# Side-chain requirements of a minibinder against a halobacterial output domain

## The starting interface

The starting design is a 77-residue minibinder directed at a Halobacterial output domain-containing protein from Natrialbaceae.

Target sequence: MESVEFVDDDGVYRAEYDSSQDQPSLAIVAVIAAADQSALSELPPLYSAIDTDALNELFSTTATEGQRKGRLSFPYEGFEVTVSSEGVIEAKPTENA

Starting design: MKKKYSYEIEQRLKNKRLFVRAVVYNPSTPPPPLNKKVIVEIYADISDEEYSEEDALKELEEISELIKKLIEKILKQ

Folding the sequences together gives this model.
Amino acid sequence: MESVEFVDDDGVYRAEYDSSQDQPSLAIVAVIAAADQSALSELPPLYSAIDTDALNELFSTTATEGQRKGRLSFPYEGFEVTVSSEGVIEAKPTENA
Amino acid sequence: MKKKYSYEIEQRLKNKRLFVRAVVYNPSTPPPPLNKKVIVEIYADISDEEYSEEDALKELEEISELIKKLIEKILKQ
Repeated sequence: MESVEFVDDDGVYRAEYDSSQDQPSLAIVAVIAAADQSALSELPPLYSAIDTDALNELFSTTATEGQRKGRLSFPYEGFEVTVSSEGVIEAKPTENA
Repeated sequence: MKKKYSYEIEQRLKNKRLFVRAVVYNPSTPPPPLNKKVIVEIYADISDEEYSEEDALKELEEISELIKKLIEKILKQ
């Protein structure tokens, strides 16, 4: 995963990562850092917001050819983060301020 | 006053096709349909001949357990 795009039509920052090579927990932090324009070290650890081991395990491939399909949403650093089984990460600002 | 959120997990398993959906809601927020938010939906089809119905049940249980861990942590915030 290298570039994060802001998608005007949806109002979200979006990126894709290679789920066969990378874990979603690392990709999420990279997306939020880019969206906030923050260094990775400036963000609170992801494990304070979500069980990162469970997250990574949930989106692992199954023992069959069929992968788990679906999505998960959770709040992190002022964003609503959505992770999909296809390796898409979206971060929607949850500004009420 | 302390915010309390509850969750419901819906599970379906038929013919080695499984579906798990978790909904989070605040029972203090009116009315019920408006106070529910789907947090996760997972579908898997393990109907390959190599795998048994028992294998499908184990997969459903594994997914459900992972979802419980995820939701409980998310709600602790």

The design lies along a target strand, with backbone hydrogen bonds from its Ile39, Glu41 and Tyr43 to target Ser73, Arg71 and Lys69, respectively. The binder's helix sets Leu66 and Leu70 against a largely nonpolar patch around target Ala54 and Leu58, while its Glu59 and Glu62 form salt bridges with target Arg68. Every structure and outcome described here is computed, and none has been measured. Each mutant is built on and compared with the current lead, initially the starting design.

## The paired strand and its surroundings

The binder mutations Ile39→His/Ile42→Met/Ile46→Phe are predicted to strengthen binding. His39 keeps the backbone bond to target Ser73. Met42 retains the contacts with target Leu58, Arg68 and Gly70 and adds Lys69, while Phe46 reaches target Gln67, where isoleucine had no steady partner. Longer side chains may fill the interface better, although no single mutation can be credited. This mutant becomes the current lead.

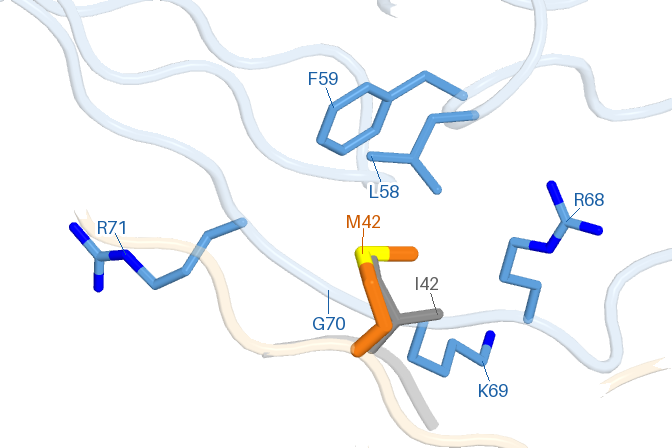
Ile42→Met near target Leu58, Arg68, Lys69 and Gly70, with the old side chain gray, the new one orange and target residues blue. These views use one predicted model apiece and draw its polar contacts as dashes; some don't hold up in repeat predictions, and the text doesn't count them.

For Lys37→Trp/Met42→Ile/Glu59→Asp, the predicted effect is strongly negative. Trp37 packs against target Pro75, but Ile42 gives up target Lys69 and Gly70 while gaining Phe59. The shorter Asp59 trades the salt bridge with target Arg68 for contacts with Thr62 and Thr64. Either loss could contribute, and the lead is unchanged.

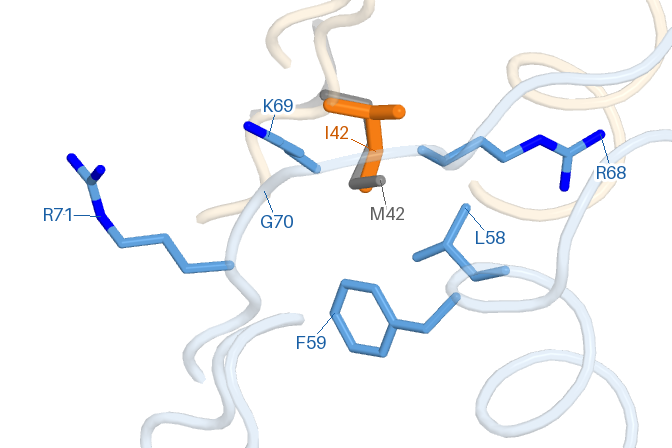
Met42→Ile among target Leu58, Phe59 and Arg68 to Gly70.

## The helix and adjoining loops

Lys73→Pro is predicted to be neutral and is not kept. Proline cannot reproduce the lysine's hydrogen bond to the backbone of target Tyr47, but it still touches target Ile50 and Asp51. A new backbone bond between binder Leu70 and target Asp51 may compensate.

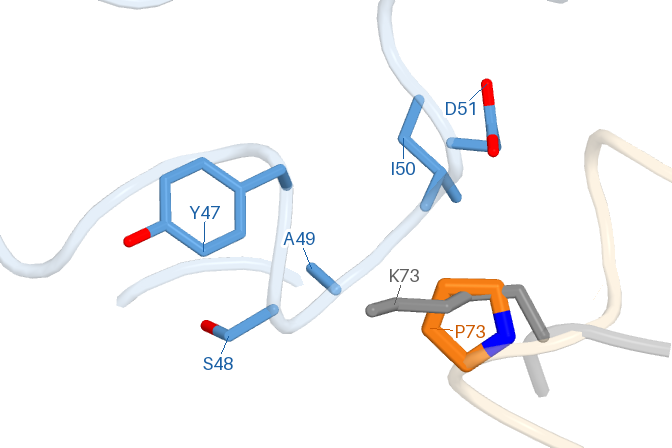
Lys73→Pro beside target Tyr47 to Asp51.

Phe46→His/Ile63→Phe/Leu66→Tyr is predicted to weaken binding and is discarded. His46 loses the packing against target Gln67. Phe63 still meets target Arg68, and Tyr66 still covers target Ala54, Glu57 and Leu58, so the larger rings find no new partners to offset that loss.

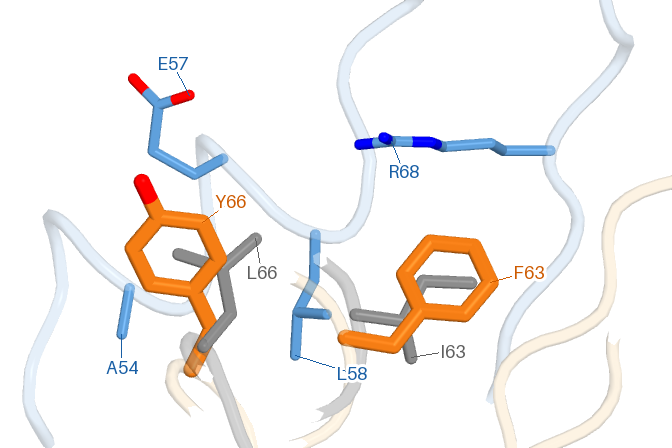
Leu66→Tyr and Ile63→Phe with target Ala54, Glu57, Leu58 and Arg68.

Leu34→Pro leaves predicted binding essentially unchanged. Neither residue makes steady contact with the target from this loop, which probably explains the tolerance. The lead keeps leucine.

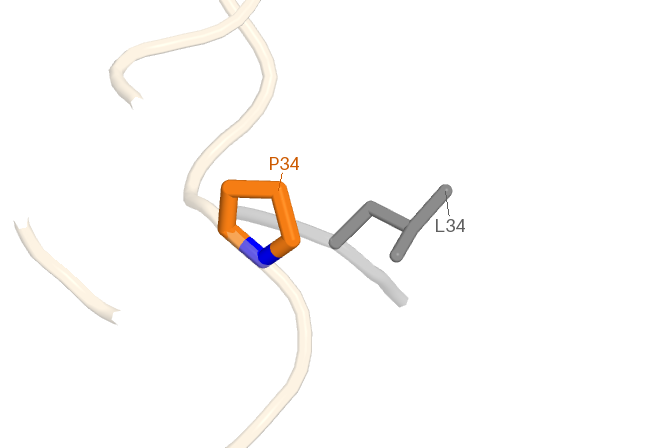
Leu34→Pro, with no target residue near enough to draw.

The combination Met42→Ile/Leu70→Met/Lys73→Pro is predicted to be neutral and is not adopted. Ile42 holds only target Leu58 and Arg68, and Pro73 again lacks the bond to target Tyr47. Met70 packs against target Leu55, Leu58 and Leu72 and forms a backbone bond with Asp51. Isoleucine at binder position 42 is thus tolerable in this setting.

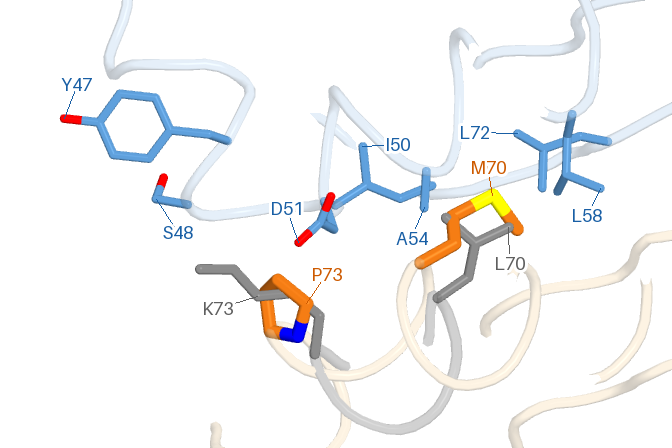
Leu70→Met and Lys73→Pro near target Tyr47, Ile50, Asp51, Leu58 and Leu72.

## Strand pairing and the hydrophobic patch

Val38→Ile/Val40→Gln/Glu62→Asn is predicted to be deleterious. Ile38 loses target Phe74, polar Gln40 leaves target Leu72 for Pro75, and uncharged Asn62 cannot form the salt bridge with target Arg68. The binder shifts, so that its Tyr43 and Asp45 replace His39 and Glu41 in pairing with target Ser73 and Arg71. Lost nonpolar and ionic contacts may both matter, and the lead stands.

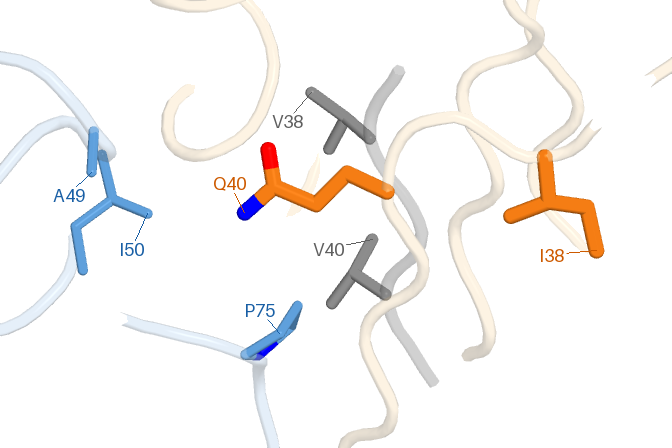
Val40→Gln and Val38→Ile near target Ala49, Ile50 and Pro75, with the old binder laid onto the new pose.

Alone, Leu70→Met has no clear predicted effect and is not retained. Methionine keeps target Ala54 and Leu55 and exchanges Ile50 and Asp51 for Leu72. The patch appears to accept either aliphatic side chain.

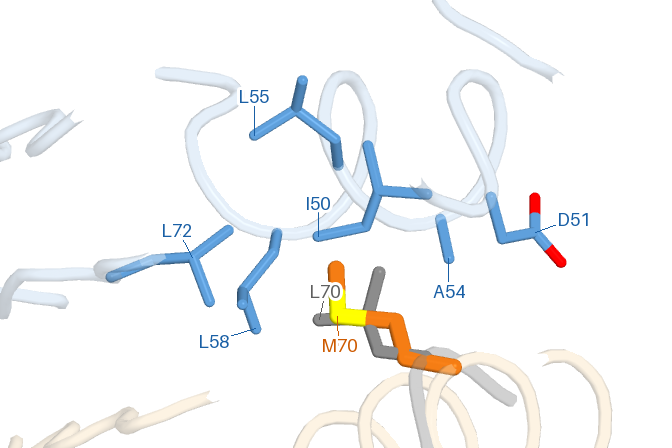
Leu70→Met amid target Ile50, Ala54, Leu55, Leu58 and Leu72.

## Around target Arg68 and the strand edge

The predicted effect of Ile63→Ser is negative. Serine hydrogen-bonds to target Arg68 where isoleucine packed against it, while binder Glu62 loses its salt bridge and Phe46 its contact with target Gln67. A nonpolar support for the arginine's long side chain seems more useful than a small polar partner, and isoleucine stays.

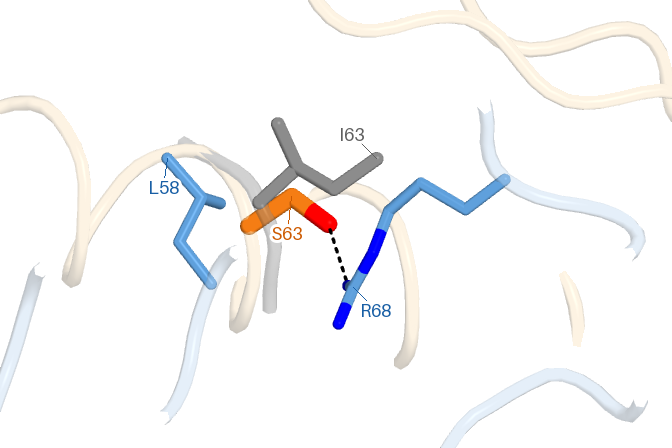
Ile63→Ser beside target Leu58 and Arg68.

Glu41→Gly/Tyr43→Leu/Ile63→Tyr is predicted to weaken binding and is set aside. The backbone bonds to target Arg71 and Lys69 survive, but Leu43 no longer packs against Lys69, and Tyr63 turns from target Arg68 to Thr61. Glycine may also loosen the binder's backbone, though these effects cannot be separated.

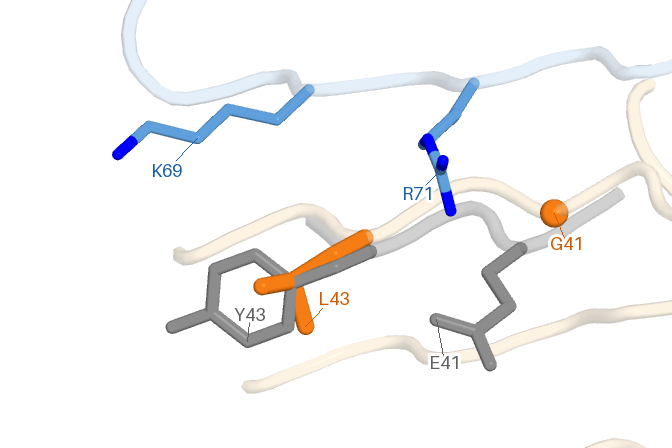
Tyr43→Leu and Glu41→Gly opposite target Lys69 and Arg71.

Asp45→Asn/Tyr51→Met/Glu59→Asp is predicted to be deleterious, leaving the lead in place. Asn45, like aspartate, only grazes target Gln67, and Asp59 preserves the salt bridge with target Arg68. The clearest change is at Met51, which touches target Thr64 and lacks tyrosine's hydrogen bond and packing with Gln67, a possible source of the penalty.

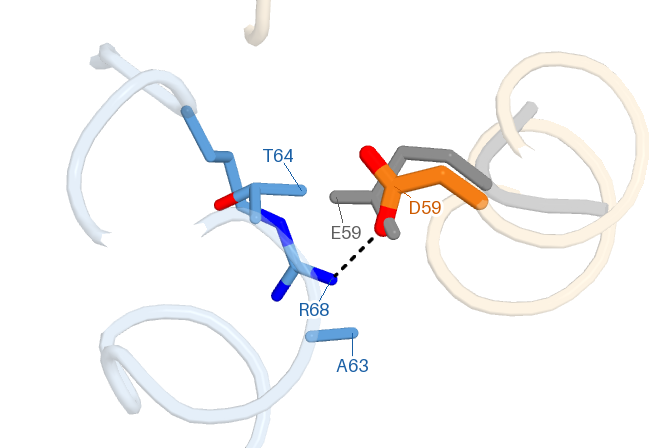
Glu59→Asp near target Ala63, Thr64 and Arg68.

With Glu41→Ser/Glu62→Ala/Gln77→Asp, the predicted effect is neutral, and none is kept. Ser41 maintains the backbone bond to target Arg71, while Asp77 releases target Ser48 and Ala49. Ala62 removes both the salt bridge with target Arg68 and a like-charge approach to target Glu57, changes that may cancel.

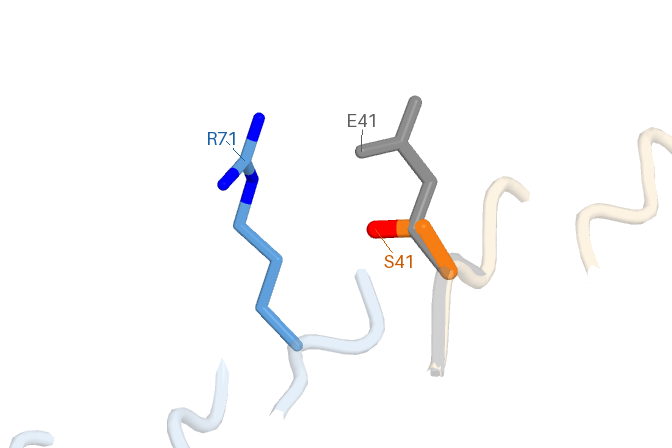
Glu41→Ser opposite target Arg71.

Lys37→Tyr/Met42→Ile/Glu59→Pro is predicted to weaken binding severely and is rejected. None of the new residues contacts the target steadily. The binder moves, losing the bond from its His39 to target Ser73 and bringing its Tyr5 against target Phe74 and Pro75. Pro59 removes the charge that paired with target Arg68 and may also distort the helix.

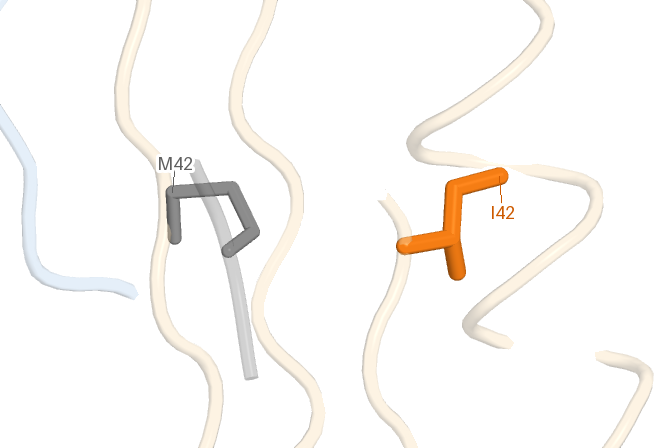
Met42→Ile with the old binder laid onto the new pose and no target residue near enough to draw.

## The face bearing target Leu72 and Pro75

Val40→Met is predicted to be neutral, so valine remains. Both side chains pack against target Leu72, and the extra length evidently adds little.

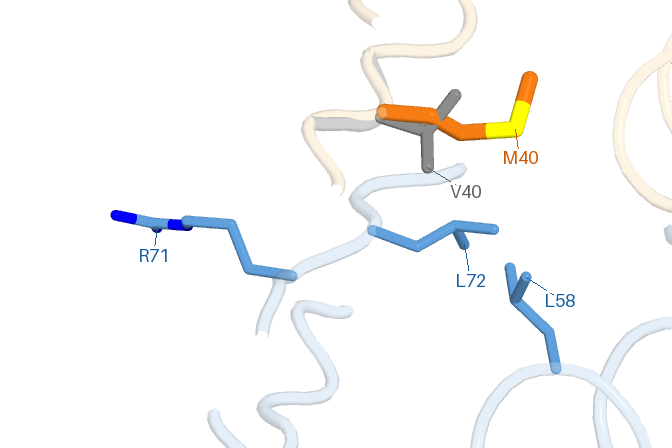
Val40→Met near target Leu58, Arg71 and Leu72.

Tyr51→Arg/Glu62→Arg/Ile74→Phe likewise produces little predicted change and is not carried forward. Arg51 loses target Gln67, Arg62 switches the salt bridge from target Arg68 to Glu57, and Phe74 gains packing against target Pro75. The gains may balance the losses.

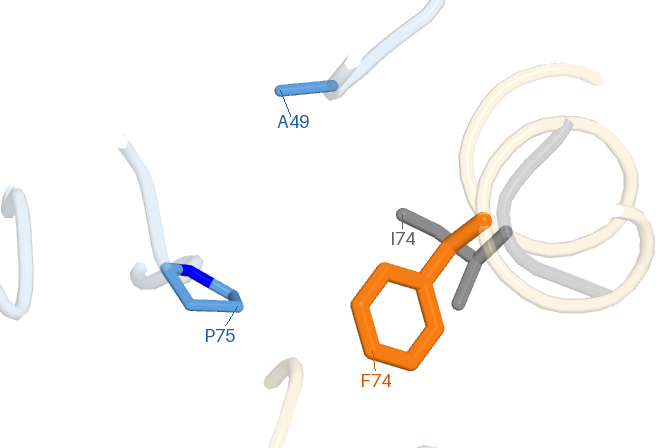
Ile74→Phe with target Ala49 and Pro75.

Glu41→Pro is predicted to be beneficial. Proline has no amide hydrogen to donate, and the backbone bond from this position to target Arg71 disappears. The pairing slides by four residues: binder Tyr43 now bonds to target Ser73 and Asp45 to Arg71, while Met42 replaces Val40 against target Leu72. Proline plausibly disfavors the old alignment, although a similar shift accompanied an unfavorable outcome in the Gln40 mutant. This design becomes the current lead.

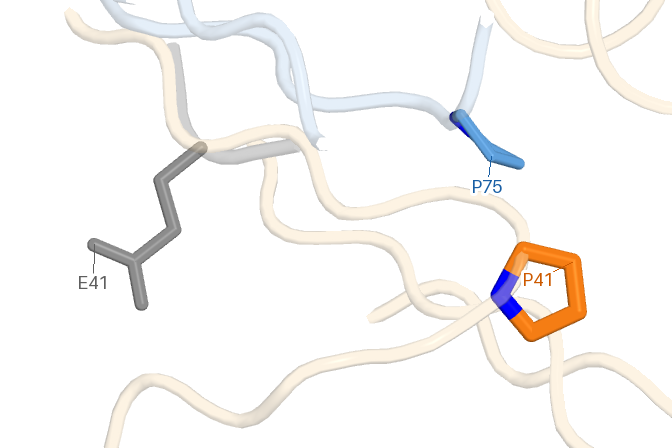
Glu41→Pro near target Pro75, with the old binder laid onto the new pose.

## The helix end and the shifted strand

On this lead, Lys73→Pro is predicted to be strongly deleterious and is discarded. The bond to target Tyr47 is again lost, and binder Leu70 again gains a backbone bond with target Asp51. These contacts closely resemble those of the earlier, neutral Lys73→Pro mutant and do not explain the difference.

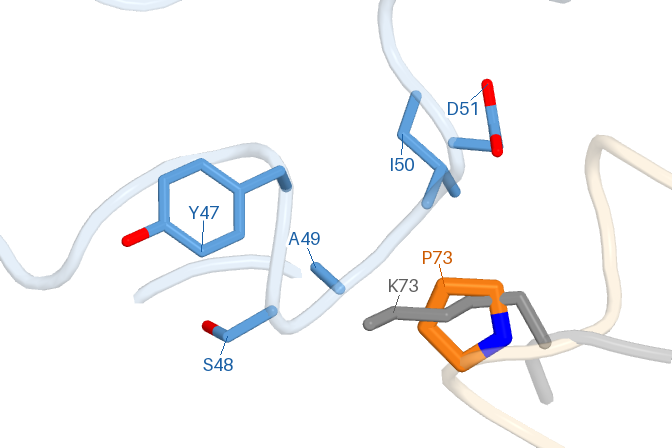
Lys73→Pro alongside target Tyr47 to Asp51.

Lys3→Pro/Pro41→Glu/Asp45→Glu has a negative predicted effect and is not kept. Binder position 3 has no steady target contact in either form. Glu41 reclaims target Arg71 from position 45, restoring the earlier alignment, and binder Phe46 loses target Leu58. The reversal is consistent with Pro41 favoring the shifted pairing.

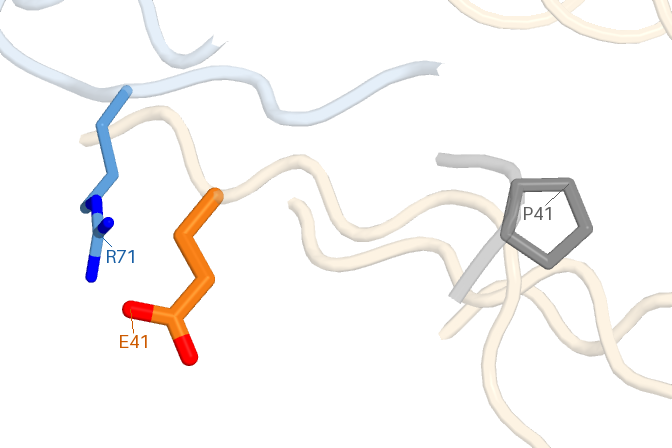
Pro41→Glu opposite target Arg71, with the old binder laid onto the new pose.

Met42→Ile, now on its own, is predicted to weaken binding greatly. Methionine packs against target Leu72, whereas isoleucine only brushes Leu72 and Ser73, and binder Phe46 also loses target Arg68. The shifted alignment seems to need methionine's reach, which the earlier one could sometimes do without. The lead keeps Met42.

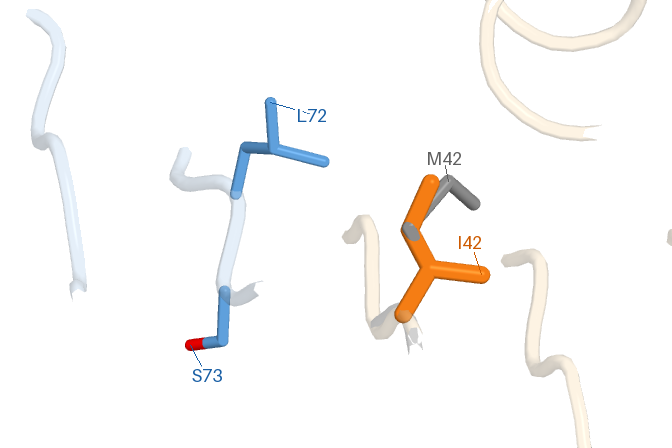
Met42→Ile beside target Leu72 and Ser73.

## What the target asks of a binder

The best design carries Ile39→His/Glu41→Pro/Ile42→Met/Ile46→Phe. It is predicted to bind more strongly than the starting design, and its interface is modelled with confidence.

Final design: MKKKYSYEIEQRLKNKRLFVRAVVYNPSTPPPPLNKKVHVPMYADFSDEEYSEEDALKELEEISELIKKLIEKILKQ

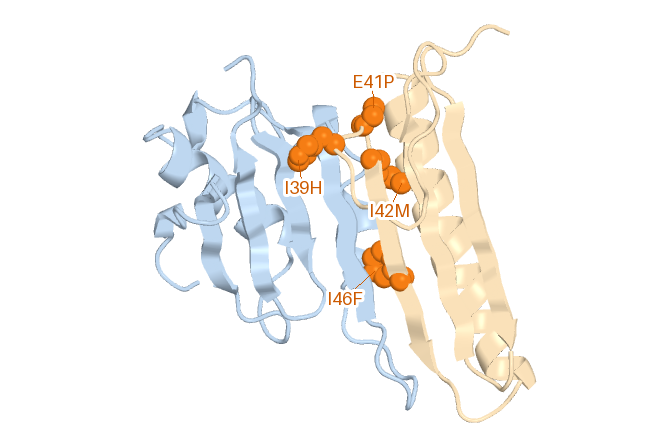
The final complex, with the target pale blue, the binder pale orange and side chains that differ from the start as orange spheres.

The predictions favor a strand whose backbone pairs binder Tyr43, Asp45 and Ser47 with target Ser73, Arg71 and Lys69, an alignment that Pro41 appears to encourage. Binder position 42 calls for a long, flexible nonpolar side chain against target Leu72. Phe46, never tested alone, lays an aromatic ring across target Leu58, Phe59, Arg68, Gly70 and Arg71.

On the binder's helix, the models favor aliphatic residues at positions 66 and 70 over the patch around target Ala54, and Lys73 reaching the backbone of target Tyr47. Target Arg68 is best served by nonpolar packing from binder Ile63 with acidic partners nearby. Every mutant that replaces binder Glu59 fares worse, though always with other mutations, whereas Glu62 is replaceable in the earlier alignment.

The predictions argue against serine at binder position 63 and, once the strand has shifted, against isoleucine at 42, proline at 73 and probably a return to glutamate at 41. A mutation tolerated in one alignment can carry a large predicted cost in the other.